# Substitutions in an antibody Fv designed against a DUF4387 family protein

The target was a DUF4387 family protein: MAKLKDVARYVRSKAAGPFWITVDIFFPSRDVYDISRDAAGLATTAIEQALRLDPGSAKRVDVPDLAVIKYAYPRRHAQGGAFERDMHGGQQFVPLLELEI

The starting Fv, numbered sequentially along each chain, was: VH: QVQLQESGPGLVKPSQTLSLTCSFSGFSLSVSEMGVGWIRQPSGKGLEWLAHIKKDDSTNYNPSLKSRLTISKDTSKNQVSLKITSVTAADTAVYFCARVADEYLIFSSWGQGTLVTVSS VL: DIQMTQSTSSLSASVGDRVTITCRASQSTDSDVNWYQQKPGKAVKLLIYWNRLLRSGVPSRFSGSGSGTDYTLTISSLQQEDFATYFCQQGDDGRVTFGQGTKLEIK

Folding the sequences together gives this model.
């Protein structure tokens, strides 16, 4: 088993409007993407658990041409709301770095 | 293999409508994260984005040209079309279509371009 | 709209040189900058996306860097086939802007 941080080239999260977060996982090549894409740790359910999301709330989209897996999910607090600690969503990916895949 | 090819009239008279077609293969607009966009380049100048369209019919237009642009698709034919109304000499350019890979507007594959000249 | 400015329109260098092409955004882009190569008579090619990720098949001598408003494309050892015009581009809020382009000429 390998940690996501050791397999992925780049992991990013970003706000998509006030109600959504996207997380993107970029692999170093198409070959690494092809090997990794079916890993149990990258199943949408595994990502939901790692990010503590409600079951079924995230959507996964693959972009094989760019060696990317995208996940989109509702943010817990609207951007700029009273409980928001990460207005741009740039730190949402951090729990995934140690994820075993 | 992703391939895109533009076709257009070559020559259009001022005040007429310019119609362009992008025919593509190697991907389908049935995939929700794929789109097709149009970019133009006047001779010796830079690139100007015009519009793009995705599977869900969401469209985005360059606001400076929006009133003159219409983008549409025919998913069964793997074609995307662009119309530009009331053309002038300023619309003379090479017109490219390109695949938009995701909502972050990455133009991952481009056609070779087709020259359109607006002249009397 | 975010404007992208490539202040150098033309640049000459020799094979083997390290070349840097710069691009400035009118406001922060959160590193959402892409780089393209255009050769006469050829389709435009994506080189770098999201500022630093190499498109599959692009030589490793190409790299992107920068953040905020200032971004660069670097060619670490220029090759004869790198003669081309290079464009930066950003996409935000469904809108796309390109830099004016930098023509790289090989001495």
């Amino acid at each position: 088993m390998a940690k996501l941080k050791d397999v992925a080239r780049y992991v990013r999260s970003k706000a998509a409007g006030p109600f959504w977060i996207t997380v993107d996982i970029f692999f170093p090549s198409r070959d690494v993407y092809d090997i990794s894409r079916d890993a149990a740790g990258l199943a949408t359910t595994a990502i939901e658990q790692a990010l503590r999301l409600d079951p079924g709330s995230a959507k996964r989209v693959d972009v094989p041409d760019l060696a990317v897996i995208k996940y989109a999910y509702p943010r817990r607090h609207a951007q700029g709301g009273a409980f928001e600690r990460d207005m741009h969503g740039g730190q949402q990916f951090v729990p995934l770095l140690e994820l075993e895949i | 293999q992703v391939q895109l090819q533009e076709s257009g009239p070559g020559l259009v008279k001022p005040s007429q409508t310019l119609s362009l077609t992008c025919s593509f293969s190697g991907f389908s607009l049935s995939v929700s994260e794929m789109g097709v966009g149009w970019i133009r380049q006047p001779s010796g100048k830079g690139l100007e984005w015009l519009a793009h369209i995705k599977k869900d019919d969401s469209t985005n237009y360059n606001p400076s040209l929006k009133s003159r642009l219409t983008i549409s698709k025919d998913t069964s034919k793997n074609q995307v079309s662009l119309k530009i109304t009331s053309v002038t000499a300023a619309d003379t350019a090479v017109y490219f279509c390109a695949r938009v890979a995701d909502e972050y507007l990455i133009f991952s594959s481009w056609g070779q371009g087709t020259l359109v000249t607006v002249s009397s | 709209d975010i404007q992208m400015t490539q202040s150098t329109s033309s640049l000459s260098a020799s094979v083997g040189d390290r070349v840097t092409i710069t691009c400035r955004a009118s406001q922060s882009t959160d590193s959402d900058v892409n780089w393209y190569q255009q050769k006469p008579g050829k389709a435009v090619k994506l080189l770098i996306y999201w500022n630093r990720l190499l498109r599959s098949g692009v030589p490793s001598r190409f790299s992107g860097s920068g953040s905020g408003t200032d971004y660069t494309l670097t060619i670490s050892s220029l090759q004869q086939e790198d003669f081309a015009t290079y464009f930066c581009q950003q996409g935000d809020d469904g809108r796309v802007t390109f830099g004016q382009g930098t023509k790289l000429e090989i001495k």

All structures and effects on binding were computed, and none was tested experimentally.

## Light Asp32 to Ser

Substituting light Asp32 to Ser in CDR-L1 left the ranking about the same, and the starting Fv remained the baseline. The aspartate had formed salt bridges with target Arg12 and Lys14, whereas serine made no lasting contact. These charge pairs therefore appeared dispensable in this setting.

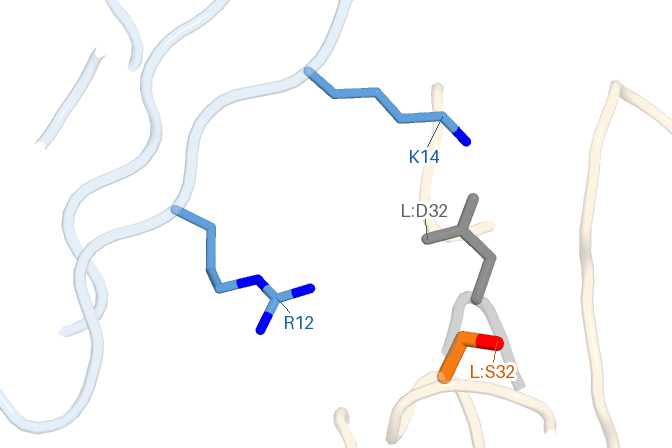
Light Asp32 to Ser, with the old side chain in gray, the new one in orange, and target Arg12 and Lys14 in blue. Throughout, dashed lines are the polar contacts of just the one model drawn; the discussion ignores those that don't recur across predictions.

## Light Arg52 to Phe

The predicted effect of light Arg52 to Phe in CDR-L2 was neutral, and it was not retained. Arginine had both packed against and hydrogen-bonded to target Tyr10. Phenylalanine kept only the packing, suggesting that the hydrogen bond contributed little.

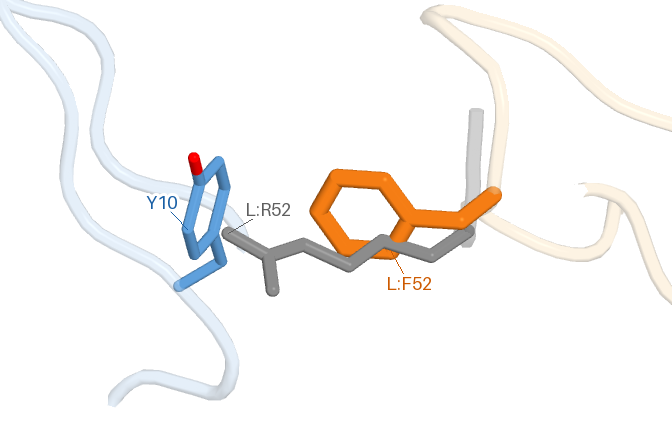
Light Arg52 to Phe beside target Tyr10.

## Light Asp32 to Thr

A design with light Asp32 to Thr ranked level with the baseline and was set aside. Threonine only grazed target Arg12 and gave up the salt bridges to Arg12 and Lys14. As with serine, a small neutral residue served about as well as the acid.

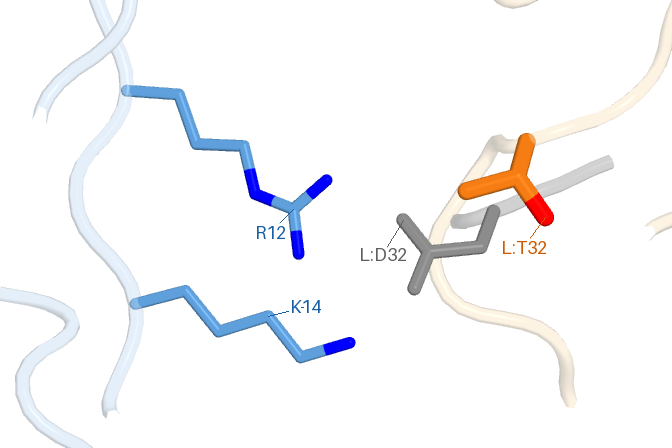
Light Asp32 to Thr with target Arg12 and Lys14.

## Heavy Tyr104 to Pro and light Arg55 to Asp

Combining heavy Tyr104 to Pro in CDR-H3 with light Arg55 to Asp in CDR-L2 gave a predicted loss, and both were discarded. Tyrosine had packed against target Asp24 and Lys70, and arginine had paired with target Asp65. The new complex could not be modelled reliably. Losing the ring, constraining the loop with proline or placing an acid near Asp65 could each have contributed.

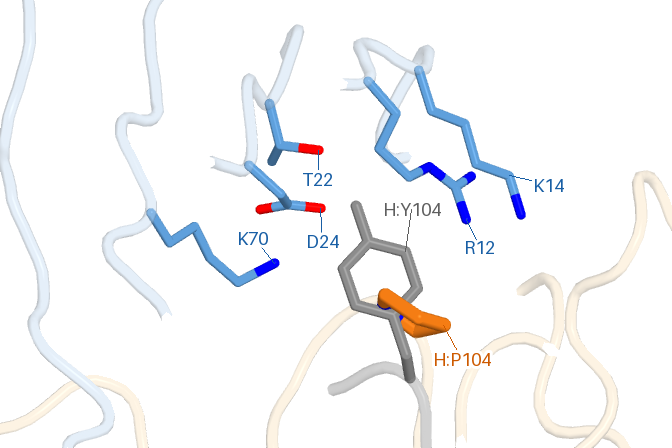
Heavy Tyr104 to Pro with target Arg12, Lys14, Thr22, Asp24 and Lys70.

## Light Arg52 to Lys

Light Arg52 to Lys produced neither a predicted gain nor a loss, so arginine stayed. Lysine preserved the charge but lost the contacts with target Tyr10 and only brushed target Arg9. Taken with the phenylalanine design, this suggested that little depended on this position.

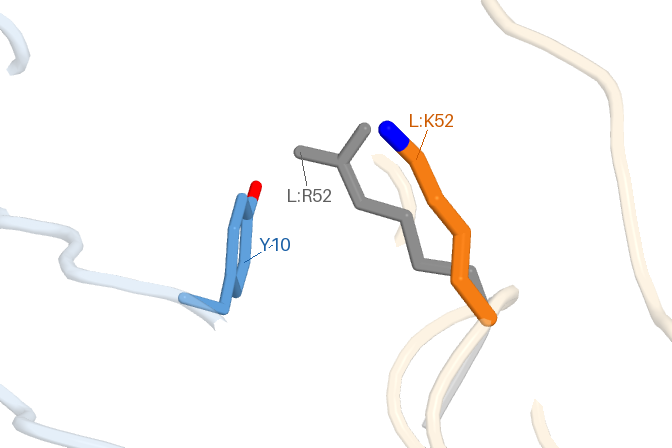
Light Arg52 to Lys near target Tyr10.

## Light Arg95 to Leu

With light Arg95 to Leu in CDR-L3, the ranking was essentially unchanged and the baseline stood. Neither side chain engaged the target consistently. Elsewhere, the salt bridge from light Asp32 to target Lys14 and the hydrogen bond from light Arg52 to target Tyr10 disappeared without evident cost.

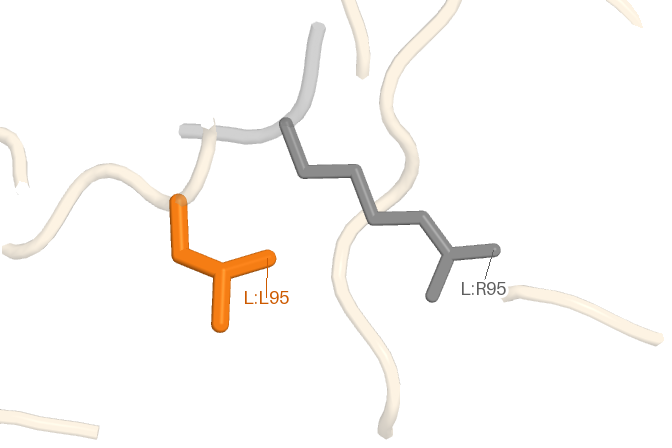
Light Arg95 to Leu, with no target residue near enough to be drawn.

## Heavy Ala101 to Val

Heavy Ala101 to Val in CDR-H3 had no appreciable predicted effect and was not adopted. Both residues made only glancing contact with target Val63 and Leu66. Valine matched these nonpolar neighbours chemically but was probably too short to pack firmly against them.

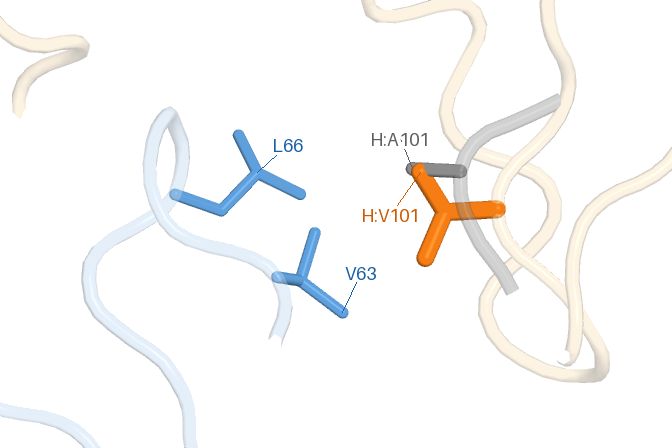
Heavy Ala101 to Val with target Val63 and Leu66.

## Heavy Arg99 to Leu and heavy Tyr104 to Ala

The design pairing heavy Arg99 to Leu with heavy Tyr104 to Ala, both in CDR-H3, ranked lower and was dropped. It removed the charge that had paired with target Asp65 and the ring that had lain against target Asp24 and Lys70. Its placement on the target was uncertain, and the two effects could not be separated.

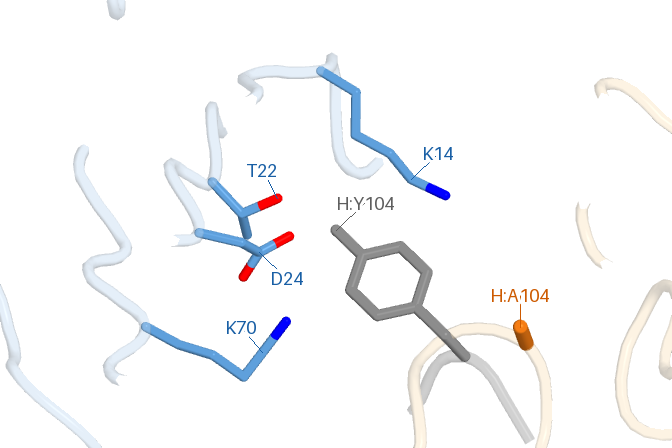
Heavy Tyr104 to Ala with target Lys14, Thr22, Asp24 and Lys70.

## Heavy Ala101 to Phe and heavy Ser108 to Tyr

The modelled interface improved when heavy Ala101 to Phe and heavy Ser108 to Tyr were introduced together in CDR-H3, and this design became the baseline. Where alanine had hardly reached the target, phenylalanine packed against Phe26, Leu66 and Val68, as well as Asp24 and Lys70. Tyrosine exchanged the serine's hydrogen bond to target Asp65 for packing against Val63 and Leu66.

The Fv also shifted on the target, and light Asp32 lost its salt bridge to target Lys14. Covering the nonpolar surface between the target's strands and the helical Leu66 probably explained the gain, although neither ring could be credited alone.

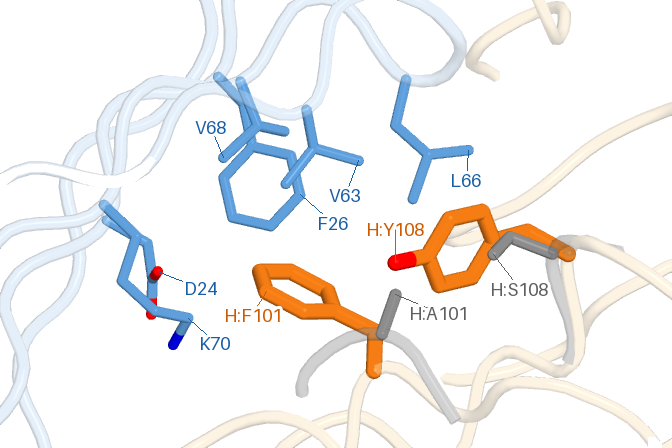
Heavy Ala101 to Phe and heavy Ser108 to Tyr with target Asp24, Phe26, Val63, Leu66, Val68 and Lys70, the previous binder superposed on the new pose.

## Heavy Phe101 to Ser and heavy Tyr108 to Asn

The joint predicted effect of heavy Phe101 to Ser and heavy Tyr108 to Asn was negative, so the aromatic pair was kept. Serine retained only a marginal contact with target Leu66, while asparagine restored a hydrogen bond to target Asp65. That bond apparently could not compensate for the lost packing, consistent with a preference for large, hydrophobic side chains over this patch.

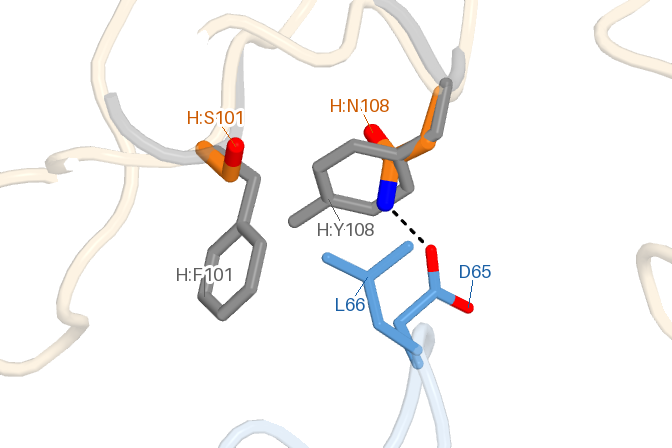
Heavy Phe101 to Ser and heavy Tyr108 to Asn with target Asp65 and Leu66, the previous binder superposed on the new pose.

## Heavy Tyr104 to Asn

Heavy Tyr104 to Asn alone caused the modelled interface to deteriorate and was rejected. In the baseline, tyrosine packed against target Arg12, Asp24 and Phe26 and hydrogen-bonded to Asp24. Asparagine instead hydrogen-bonded to Arg12 and Lys14, while heavy Asp102 came close to the similarly charged target Asp24. A broad ring seemed to suit these strands better than a small amide, in line with the losses in the paired designs containing proline or alanine here.

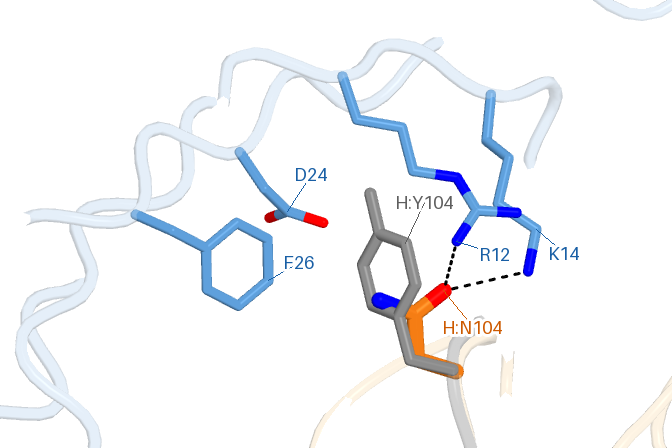
Heavy Tyr104 to Asn with target Arg12, Lys14, Asp24 and Phe26.

## Heavy Ser32 to Ile and heavy Phe101 to Arg

Heavy Ser32 to Ile in CDR-H1, together with heavy Phe101 to Arg, gave a large predicted loss, leaving the baseline in place. Serine had made no persistent contact, whereas phenylalanine had occupied the patch around target Phe26, Leu66 and Val68. No dependable binding geometry emerged. A positive charge on that nonpolar surface, next to target Lys70, was a plausible cause, though isoleucine may also have contributed.

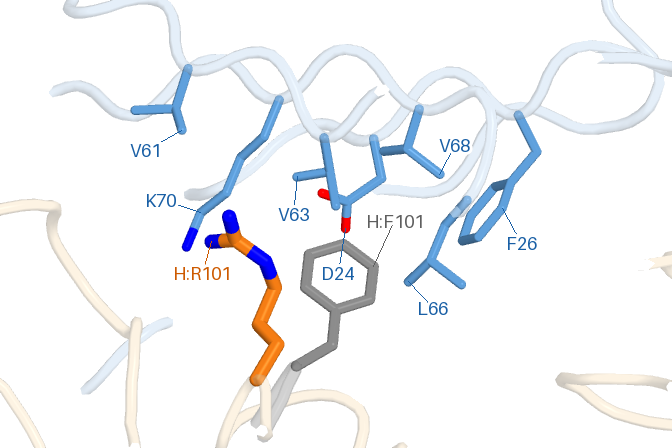
Heavy Phe101 to Arg with target Asp24, Phe26, Val61, Val63, Leu66, Val68 and Lys70.

## Heavy Ile106 to Leu and light Leu53 to Thr

Substituting heavy Ile106 to Leu in CDR-H3 and light Leu53 to Thr in CDR-L2 lowered the ranking, and neither was carried forward. Both residues at heavy position 106 merely skimmed target Leu66. Light Leu53 had packed against target Arg9, Tyr10 and Phe26, but threonine reached only Arg9, adding a hydrogen bond there. Lost contact with the aromatic rings was the likelier explanation, although it was not isolated.

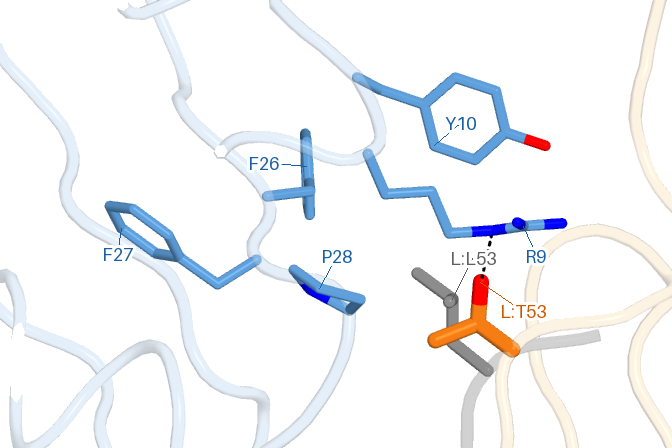
Light Leu53 to Thr with target Arg9, Tyr10, Phe26, Phe27 and Pro28.

## Heavy Lys55 to Arg and light Asp32 to Glu

Heavy Lys55 to Arg in CDR-H2 and light Asp32 to Glu together yielded a predicted gain and entered the baseline. Both preserved charge, and neither position held a stable target contact immediately before or after the change. Elsewhere, heavy Glu33 gained a salt bridge to target Lys70, and light Leu53 gained packing against target Pro28. Direct contacts of the substituted residues did not explain the result.

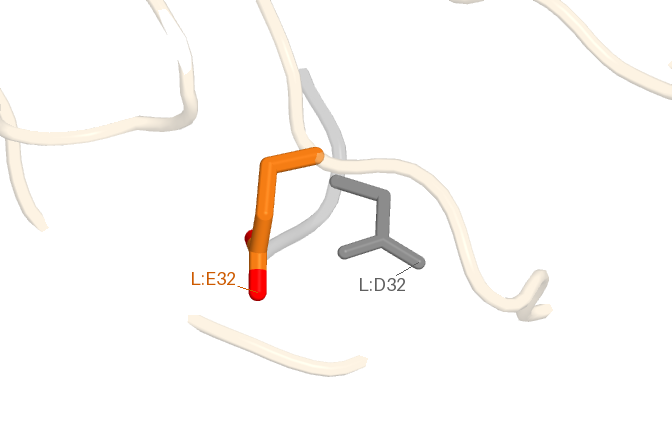
Light Asp32 to Glu, with no target residue near enough to be drawn.

## Heavy Glu103 to Asp

Shortening heavy Glu103 to Asp in CDR-H3 made little difference to the ranking, and glutamate was retained. It had formed a salt bridge with target Lys70 while lying close to the acidic target Asp24. Aspartate lost both interactions and only lightly touched target Lys14, so the lost attraction and relieved repulsion may have cancelled.

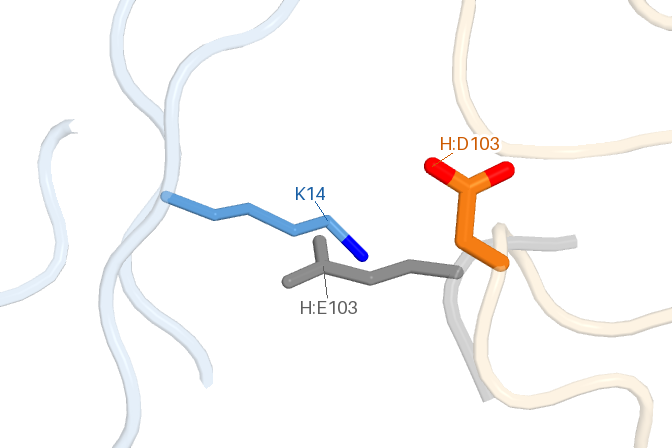
Heavy Glu103 to Asp near target Lys14, the previous binder superposed on the new pose.

## Light Trp50 to Met

The design with light Trp50 to Met in CDR-L2 ranked far higher and became the baseline. Methionine preserved the packing against target Tyr10 and Phe26 and added a backbone hydrogen bond to Tyr10. Heavy Met34 gained packing against target Val63 and Lys70, and heavy Phe101 exchanged a contact with target Asp65 for renewed packing on Asp24. Salt bridges from heavy Glu33 to target Lys70 and from heavy Arg99 to target Asp65 were lost. The slimmer, flexible side chain may have let both chains settle more closely.

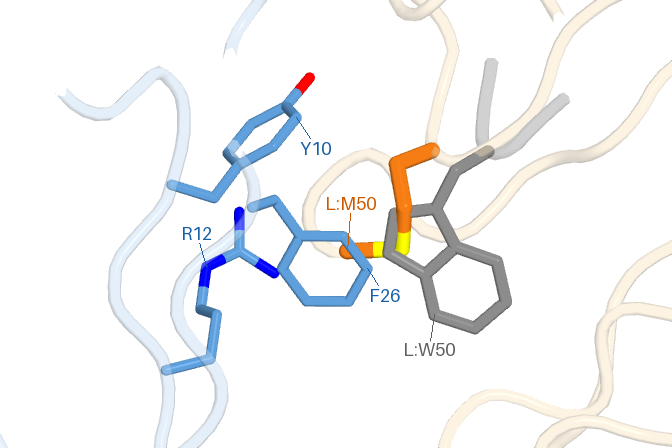
Light Trp50 to Met with target Tyr10, Arg12 and Phe26.

## Retained substitutions and target preferences

The best design ranked far higher than the starting Fv. It carried heavy Lys55 to Arg, Ala101 to Phe and Ser108 to Tyr, with light Asp32 to Glu and Trp50 to Met, and its interface was modelled with confidence.

Its sequence was: VH: QVQLQESGPGLVKPSQTLSLTCSFSGFSLSVSEMGVGWIRQPSGKGLEWLAHIKRDDSTNYNPSLKSRLTISKDTSKNQVSLKITSVTAADTAVYFCARVFDEYLIFYSWGQGTLVTVSS VL: DIQMTQSTSSLSASVGDRVTITCRASQSTDSEVNWYQQKPGKAVKLLIYMNRLLRSGVPSRFSGSGSGTDYTLTISSLQQEDFATYFCQQGDDGRVTFGQGTKLEIK

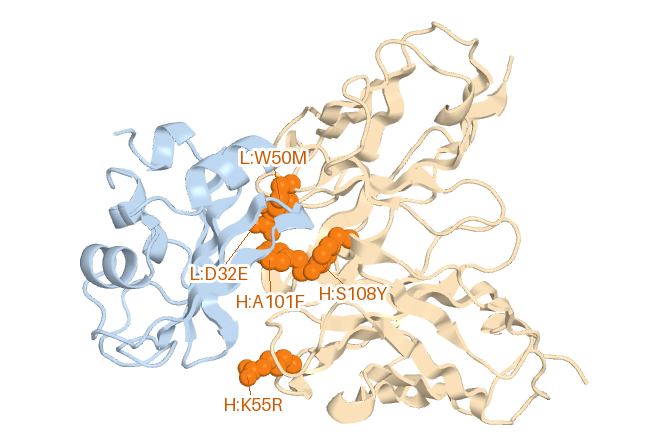
The final complex, with the target in pale blue, the binder in pale orange and side chains differing from the start as orange spheres.

The predictions favored an interface built on aromatic packing from CDR-H3. Rings at heavy positions 101 and 108 together covered target Phe26, Val63, Leu66 and Val68, while heavy Tyr104 lay across target Arg12, Lys14, Asp24 and Phe26. Around target Tyr10 and Phe26, medium-sized nonpolar residues were favored: methionine over tryptophan at light position 50 and, less certainly, leucine at light position 53.

Charged contacts appeared secondary. Light Asp30 and Glu32 paired with target Arg12 in the final model, and Glu32 also with Lys14, but several salt bridges had been lost along the way without a net predicted penalty. The predictions argued against small or charged residues at heavy position 101, removing the ring at heavy position 104, and trading broad packing for isolated hydrogen bonds.